Mutating a nanobody against a Glutamicibacter DUF664 protein

The starting design is a 125-residue nanobody modelled against a DUF664 domain-containing protein from Glutamicibacter. All structures and binding effects here are computed, not measured.

Target: MHTEIPDLLDALGDSRSLLREAYVDLDEQGFTHRPHPGGPSLQDPLRLAIELELGWCALITHGERAQDTQPSVATASSLTAALQQYALVAAATDALISSLTVFDRRLSVPPTPWTPPGSTWSLRRVIAHLITQTAFQAGQAQTLRAGLAAAASGS

Starting design: QVQLVESGGGSVQAGGSLRLSCAASGNTSDVYVFGWFRQGPGKEREGVASILSKNGHTYYTDSVKGRFTISQDNAKNTIYLQMNSLKPEDTAMYFCAGLSLSGIGSRGVTGEVYWGRGTQVTVSS

The two are predicted to dock like this:
């Protein structure tokens, strides 16, 4: 009997906490500001983290029917609304992970620059992907947040 | 579109029980997960419990495990939160939420989040 579920949920939760830290005490101007034309705002890492979880959970749940899924969420009206979207998506992911009983089940995955067409991953590997990609978005968000503090120039 | 309406909130003494209901209507067949969230005075909204719509699997935050039970009645399109052994720190506005995924099996999949208006739960010492 495997007890990996608590550890995996903890690791994913840690990654989400790192992401959320970038948004503490952030106002709407900071959330929507784009320091460079055509570049990201703090809206982007949060949206991408939400879509990451939606897409992979759809793939886990529906298999090949969801292979071509390109998930999106309705644009949140505010930072508070976006964080509430994230909380619900996170709850959905945690419920799904808690329901998994066979981690070696193979899943056909979409091609990426790192994976040849026809690649398969175990469900364990998919959950690891959620962890690493959430942490990646957290890093992007923390960098964007640090840029806002520097631009404020001690005002 | 999905509408969510909570009921069953109220005031109760510590140690008591309440059962919250969330009536779901509209295109509920696309809803992937239902959840209960709560927001206490001066606090951020936090997840409490969730249920996967199709298989009924549940998840609970640690602070409510063993005391709260989420369930669904598909015939009534209703999601319940049975709250037992209530504590003053459970005092909050409780919200029902739903996440839908539409377009599964096509190139575009859209996720939409729905919230109810909330129902107040107050637990006195």
């Amino acid at each position: 009997m495997h007890t990996e579920i608590p550890d995996l949920l903890d690791a994913l939760g840690d990654s989400r906490s790192l992401l959320r830290e970038a948004y503490v005490d952030l106002d709407e101007q900071g959330f929507t500001h784009r320091p460079h034309p055509g570049g990201p705002s703090l809206q982007d890492p949060l949206r991408l983290a939400i879509e990451l979880e939606l897409g992979w959970c759809a793939l886990i749940t529906h298999g090949e029917r969801a292979q071509d899924t390109q998930p999106s969420v309705a644009t949140a009206s505010s930072l508070t609304a976006a964080l509430q979207q994230y909380a619900l998506v996170a709850a959905a992911t945690d419920a799904l992970i808690s329901s998994l009983t066979v981690f070696d089940r193979r899943l056909s995955v979409p091609p990426t620059p790192w994976t040849p067409p026809g690649s398969t991953w175990s469900l364990r590997r998919v959950i690891a992907h959620l962890i690493t990609q959430t942490a990646f978005q957290a890093g992007q968000a923390q960098t964007l947040r640090a840029g806002l503090a520097a631009a404020a120039s001690g005002s | 579109q999905v509408q969510l309406v909570e009921s069953g909130g109220g005031s109760v003494q510590a140690g008591g029980s309440l059962r919250l209901s969330c009536a779901a209507s509209g295109n509920t067949s696309d809803v992937y997960v239902f959840g209960w969230f709560r927001q206490g005075p001066g606090k951020e909204r936090e997840g409490v419990a969730s249920i996967l719509s199709k298989n009924g699997h549940t998840y609970y935050t640690d602070s409510v495990k063993g005391r709260f039970t989420i369930s669904q009645d598909n015939a009534k399109n209703t999601i319940y939160l049975q709250m037992n052994s209530l504590k003053p720190e459970d005092t909050a506005m409780y919200f029902c939420a739903g996440l839908s995924l539409s377009g599964i099996g096509s190139r575009g999949v859209t996720g939409e989040v729905y919230w109810g208006r909330g129902t107040q739960v107050t637990v006195s010492s």

Numbering is sequential along each chain, with no antibody scheme. The nanobody lies along the target helix spanning Q84 to S99. Framework residues F37, R45 and W115 cover one end, CDR2 covers the other, and CDR1 meets target A92 between them. CDR3 rests L99 against target L54, L88 and V89, and forms backbone hydrogen bonds with a target loop at Q70 and S72. Each candidate modifies the best design so far, called the working design.

1. By the model's reckoning, the H57Y variant is a weaker binder than the starting design. In CDR2, H57 lies against target S98 and S99 and hydrogen-bonds to their backbone. The larger tyrosine yields no reliable pose, so contacts cannot explain the loss. H57 stays.

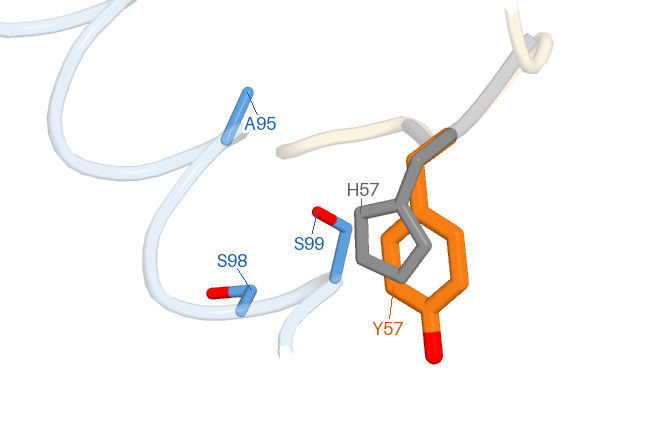
H57Y beside target A95, S98 and S99, with the old side chain gray, the new one orange and target residues blue. Each close-up shows one of several predicted models, with close polar atoms joined by dashes; some don't hold up in repeat predictions, and the text doesn't count them.

2. The next candidate, Y59H, is predicted to bind more strongly than the starting design. Both rings at this CDR2 position rest on target D94 and A95, leaving the gain unexplained. This becomes the working design.

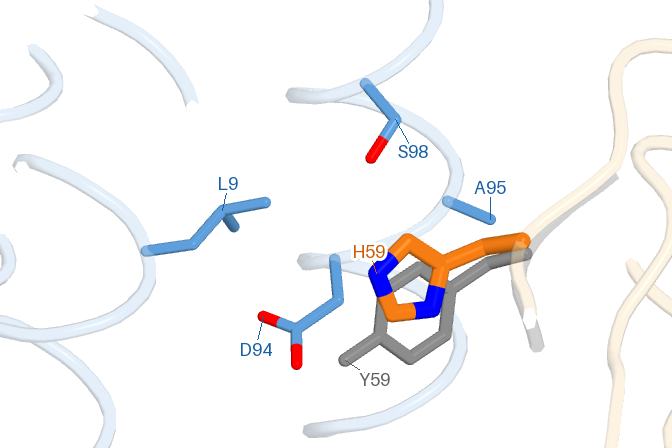
Y59H beside target D94, A95 and S98.

3. L52N, N55F, L99V and L101I: probably a far worse binder, with no dependable pose. Binder N55 and L101 only graze the target, whereas L52 covers target A95 and L96, and L99 sits in a hydrophobic patch. Making L52 polar and shortening L99 may spoil that packing, though neither is tested separately.

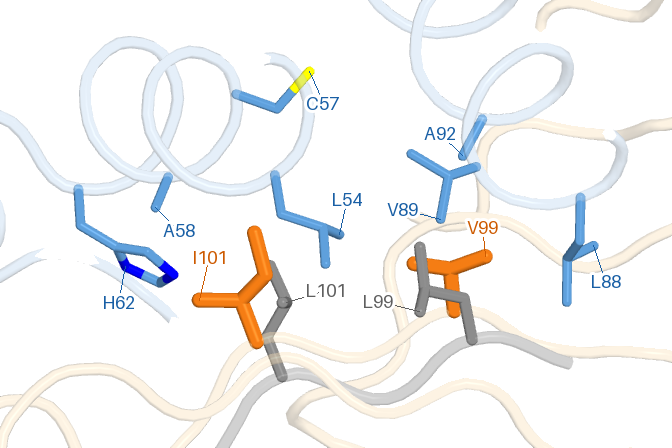
L99V and L101I near target L54, A58, L88 and V89.

4. Per the model, V33R probably lowers affinity sharply. In CDR1, V33 sits against target A92. The variant cannot be placed with confidence, plausibly because a long, charged arginine fits poorly against this nonpolar helix face.

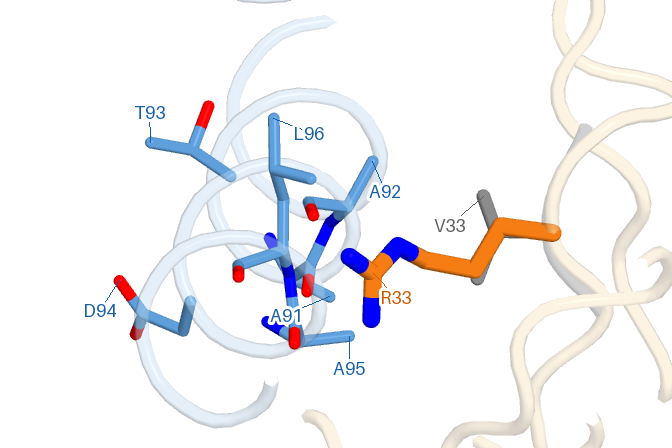
V33R, laid onto the earlier design's pose, beside target A91, A92 and A95.

5. Adding L52V, N55F, L99A and S106G should make binding much weaker. Binder N55 and S106 are peripheral, but trimming both leucines removes hydrophobic surface that meets target L96, L88 and their neighbours. That is a plausible cause, although no trustworthy pose supports it.

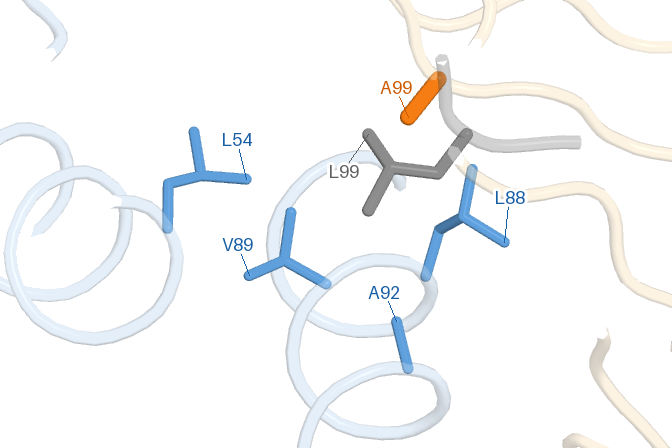
L99A beside target L54, L88 and V89.

6. The model rates the Y32F variant a far stronger binder than the working design. In CDR1, Y32 hydrogen-bonds to target T61 and touches T61 and A92. Phenylalanine gives up that bond and nestles against target C57, A92 and L96, while binder H57 gains a hydrogen bond to target S98. This largely nonpolar site may suit a ring with no hydroxyl to bury. Y32F is carried forward.

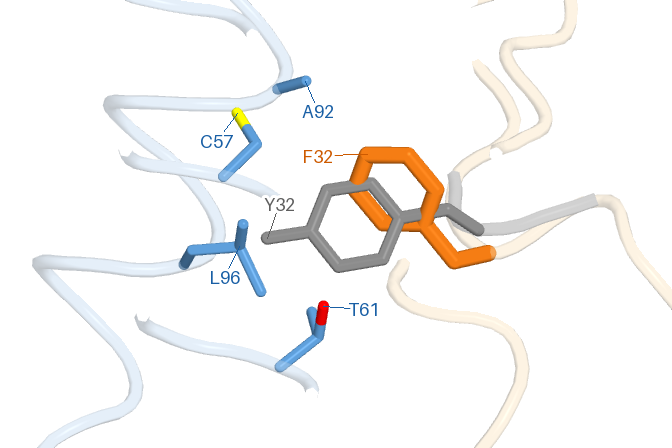
Y32F among target C57, T61, A92 and L96.

7. H57Y, evaluated now alongside F32 and H59, is predicted to bind more weakly than the working design. Tyrosine still touches target S98 and S99 and bonds to the S98 backbone. However, the hydrogen bond to target S99 disappears, and binder H59 loses contact with target D94, which may explain the decline.

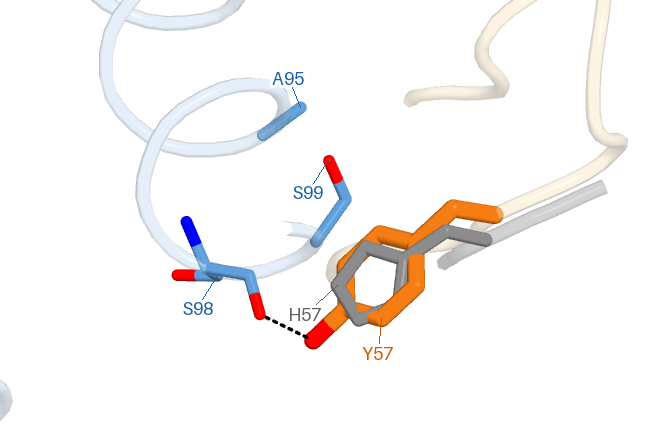
H57Y near target A95, S98 and S99.

8. L52F: probably a much worse binder, and one without a credible pose. Phenylalanine is hydrophobic too, so the surface at target A95 and L96 seems to favor leucine's size and shape.

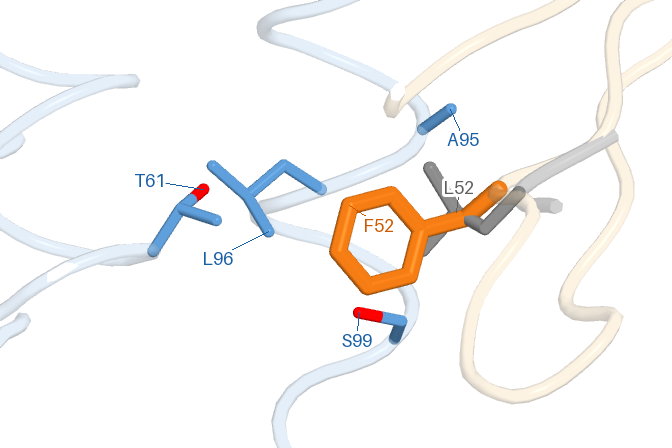
L52F beside target T61, A95 and L96.

9. According to the model, G98A, L99M, I104T and V109L together probably cut affinity greatly. Within CDR3, A98 remains marginal and M99 keeps leucine's partners, but T104 lets go of target H62 and R65. L109 shifts from target T69 to P71, and both it and binder R107 lose their backbone bonds to target Q70. A loosened CDR3 may be responsible, though CDR1 and CDR2 contacts also shift.

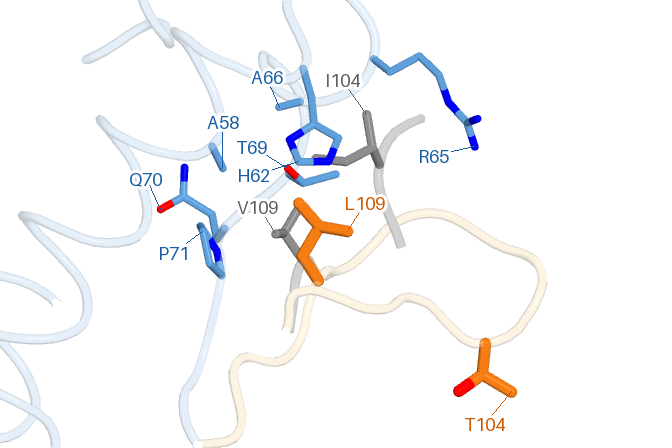
V109L and I104T near target H62, R65, T69, Q70 and P71.

10. Adding R107K should leave binding about the same. This CDR3 residue bonds to target Q70 through its backbone, which lysine does too. The working design keeps R107.

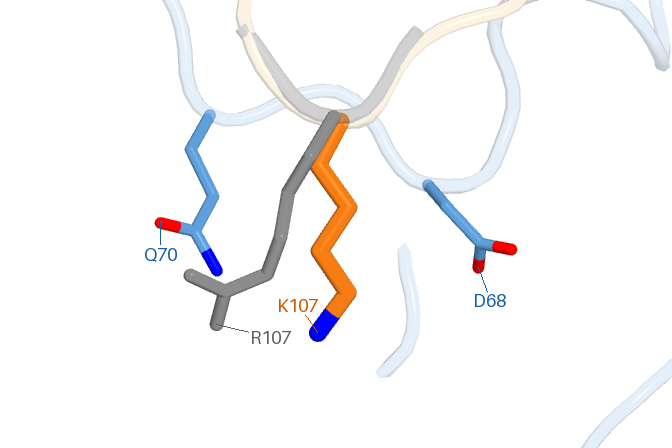
R107K beside target D68 and Q70.

11. By the model's estimate, the candidate with L52Y, A97F, S106H and R107N is a far weaker binder. No convincing pose emerges. Large rings replace L52, against target A95 and L96, and A97, against target L88. Crowding is a reasonable guess, but the four effects cannot be separated.

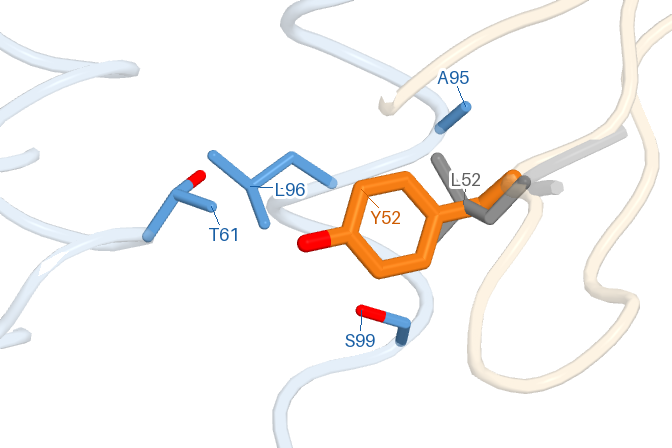
L52Y beside target T61, A95 and L96.

12. The I104V candidate is expected to bind about as strongly as the working design. Valine keeps this CDR3 position against target H62 and R65 and also touches A66, so a smaller branched, nonpolar side chain apparently suffices. I104 is retained.

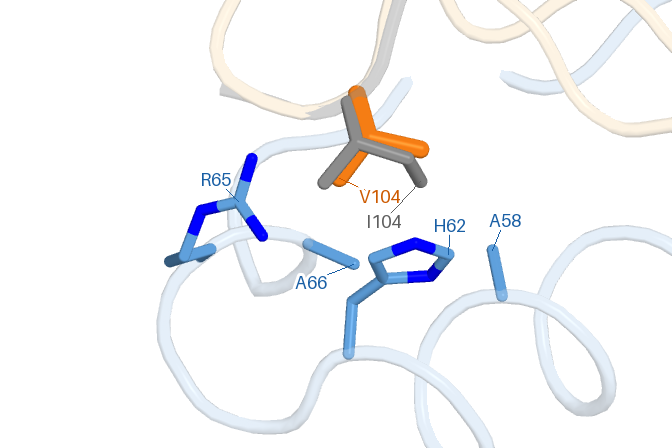
I104V beside target H62, R65 and A66.

13. F32S, L52E, L99F and I104A: probably a far poorer binder, with an uncertain placement. All four original side chains supply nonpolar packing. Removing the ring beside target A92, bringing a charge near target L96, and resizing both CDR3 residues could each contribute.

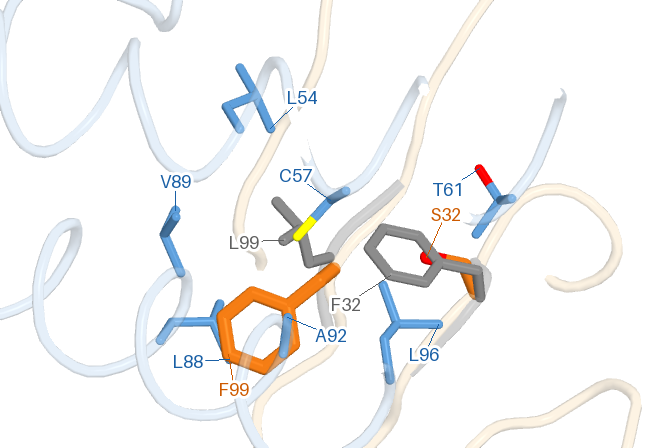
L99F and F32S, laid onto the earlier design's pose, near target L54, C57, L88, A92 and L96.

14. Per the model, R107S probably leaves affinity about where it is. Serine only brushes target D68 and Q70, and the backbone bond to Q70 is gone, suggesting that this bond is dispensable on its own. R107 stays.

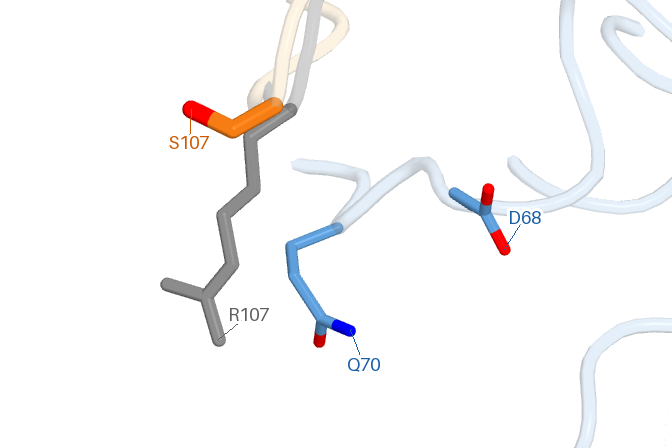
R107S beside target D68 and Q70.

15. Introducing H57T should weaken binding greatly. Threonine still touches target S99 but loses histidine's packing against S98 and its hydrogen bonds to both serines. It may be too short to span this end of the helix.

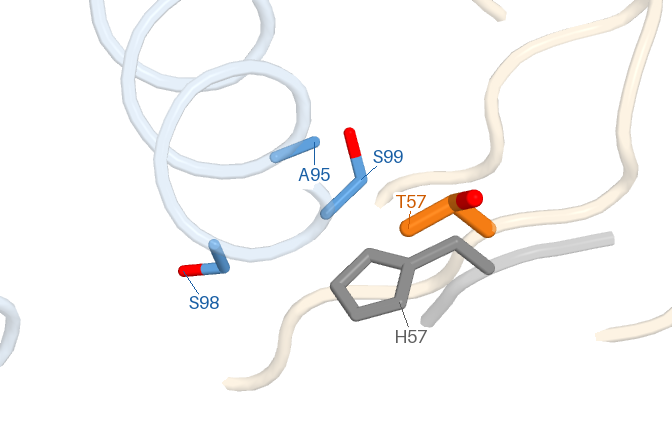
H57T beside target A95, S98 and S99.

16. By the model's reckoning, the candidate with H57Y, H59Y, T110I and V113A is a stronger binder than the working design. Y57 bonds to the backbone of target S98, and the restored Y59 reaches target S98 as well as D94 and A95. Position 110 still only skims target S72, while A113 largely withdraws from target L88. Elsewhere, binder G111 gains a backbone bond to target A74, and framework F37 and W115 pick up target A91 and L88, respectively. Since H57Y alone fares worse twice, the benefit seems to depend on context, and no single mutation can claim it. All four are carried forward.

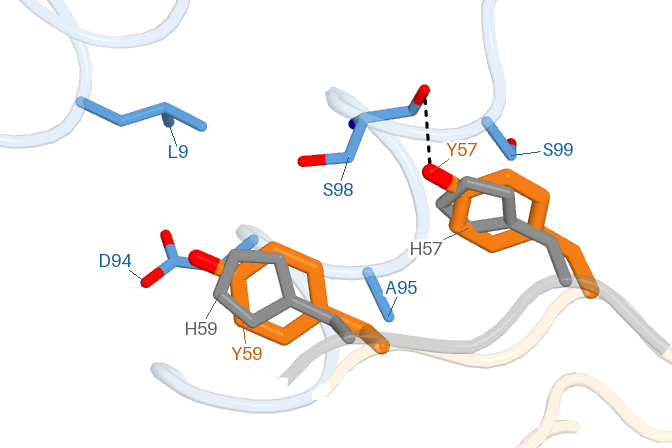
H57Y and H59Y beside target D94, A95, S98 and S99.

17. The G111I candidate is predicted to bind far more weakly than the working design. Isoleucine touches target L54 and P71, but glycine's backbone bonds to target S72 and A74 vanish, and binder L101 loses target L54. The added bulk probably holds CDR3 away from the target loop.

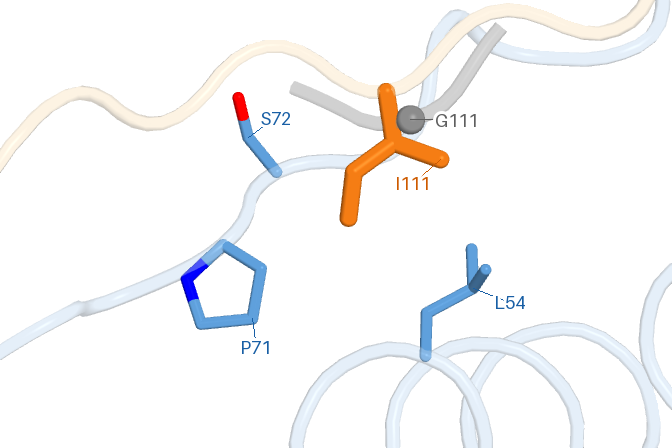
G111I beside target L54, P71 and S72.

The best design is candidate 16, predicted to bind far better than the start and modelled with a confident interface. Its net mutations are Y32F, H57Y, T110I and V113A.

Final design: QVQLVESGGGSVQAGGSLRLSCAASGNTSDVFVFGWFRQGPGKEREGVASILSKNGYTYYTDSVKGRFTISQDNAKNTIYLQMNSLKPEDTAMYFCAGLSLSGIGSRGVIGEAYWGRGTQVTVSS

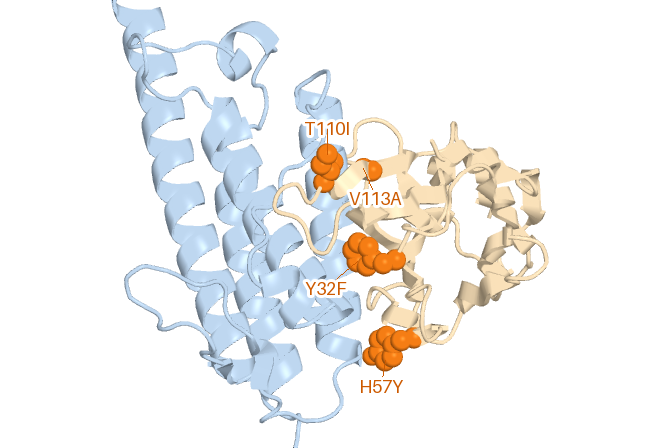
The final complex, with the target pale blue, the binder pale orange and the side chains that differ from the start as orange spheres.

The predictions favor a binder that covers the target's helical face with closely fitted nonpolar side chains. That means phenylalanine at binder position 32, the clearest single gain, with a compact valine at 33 and leucine at 52. Leucine at 99 also looks worth keeping, although it changes only alongside other mutations. Framework F37 and W115 complete the cover around target L88.

Near target S98, the predictions favor rings that can hydrogen-bond at binder positions 57 and 59, with histidine or tyrosine preferred according to context. In CDR3 they favor isoleucine or valine at 104 and glycine at 111 for backbone pairing with the target loop, while 107 tolerates lysine or serine. They argue against arginine at 33, an aromatic ring at 52, a short threonine at 57 and bulk at 111.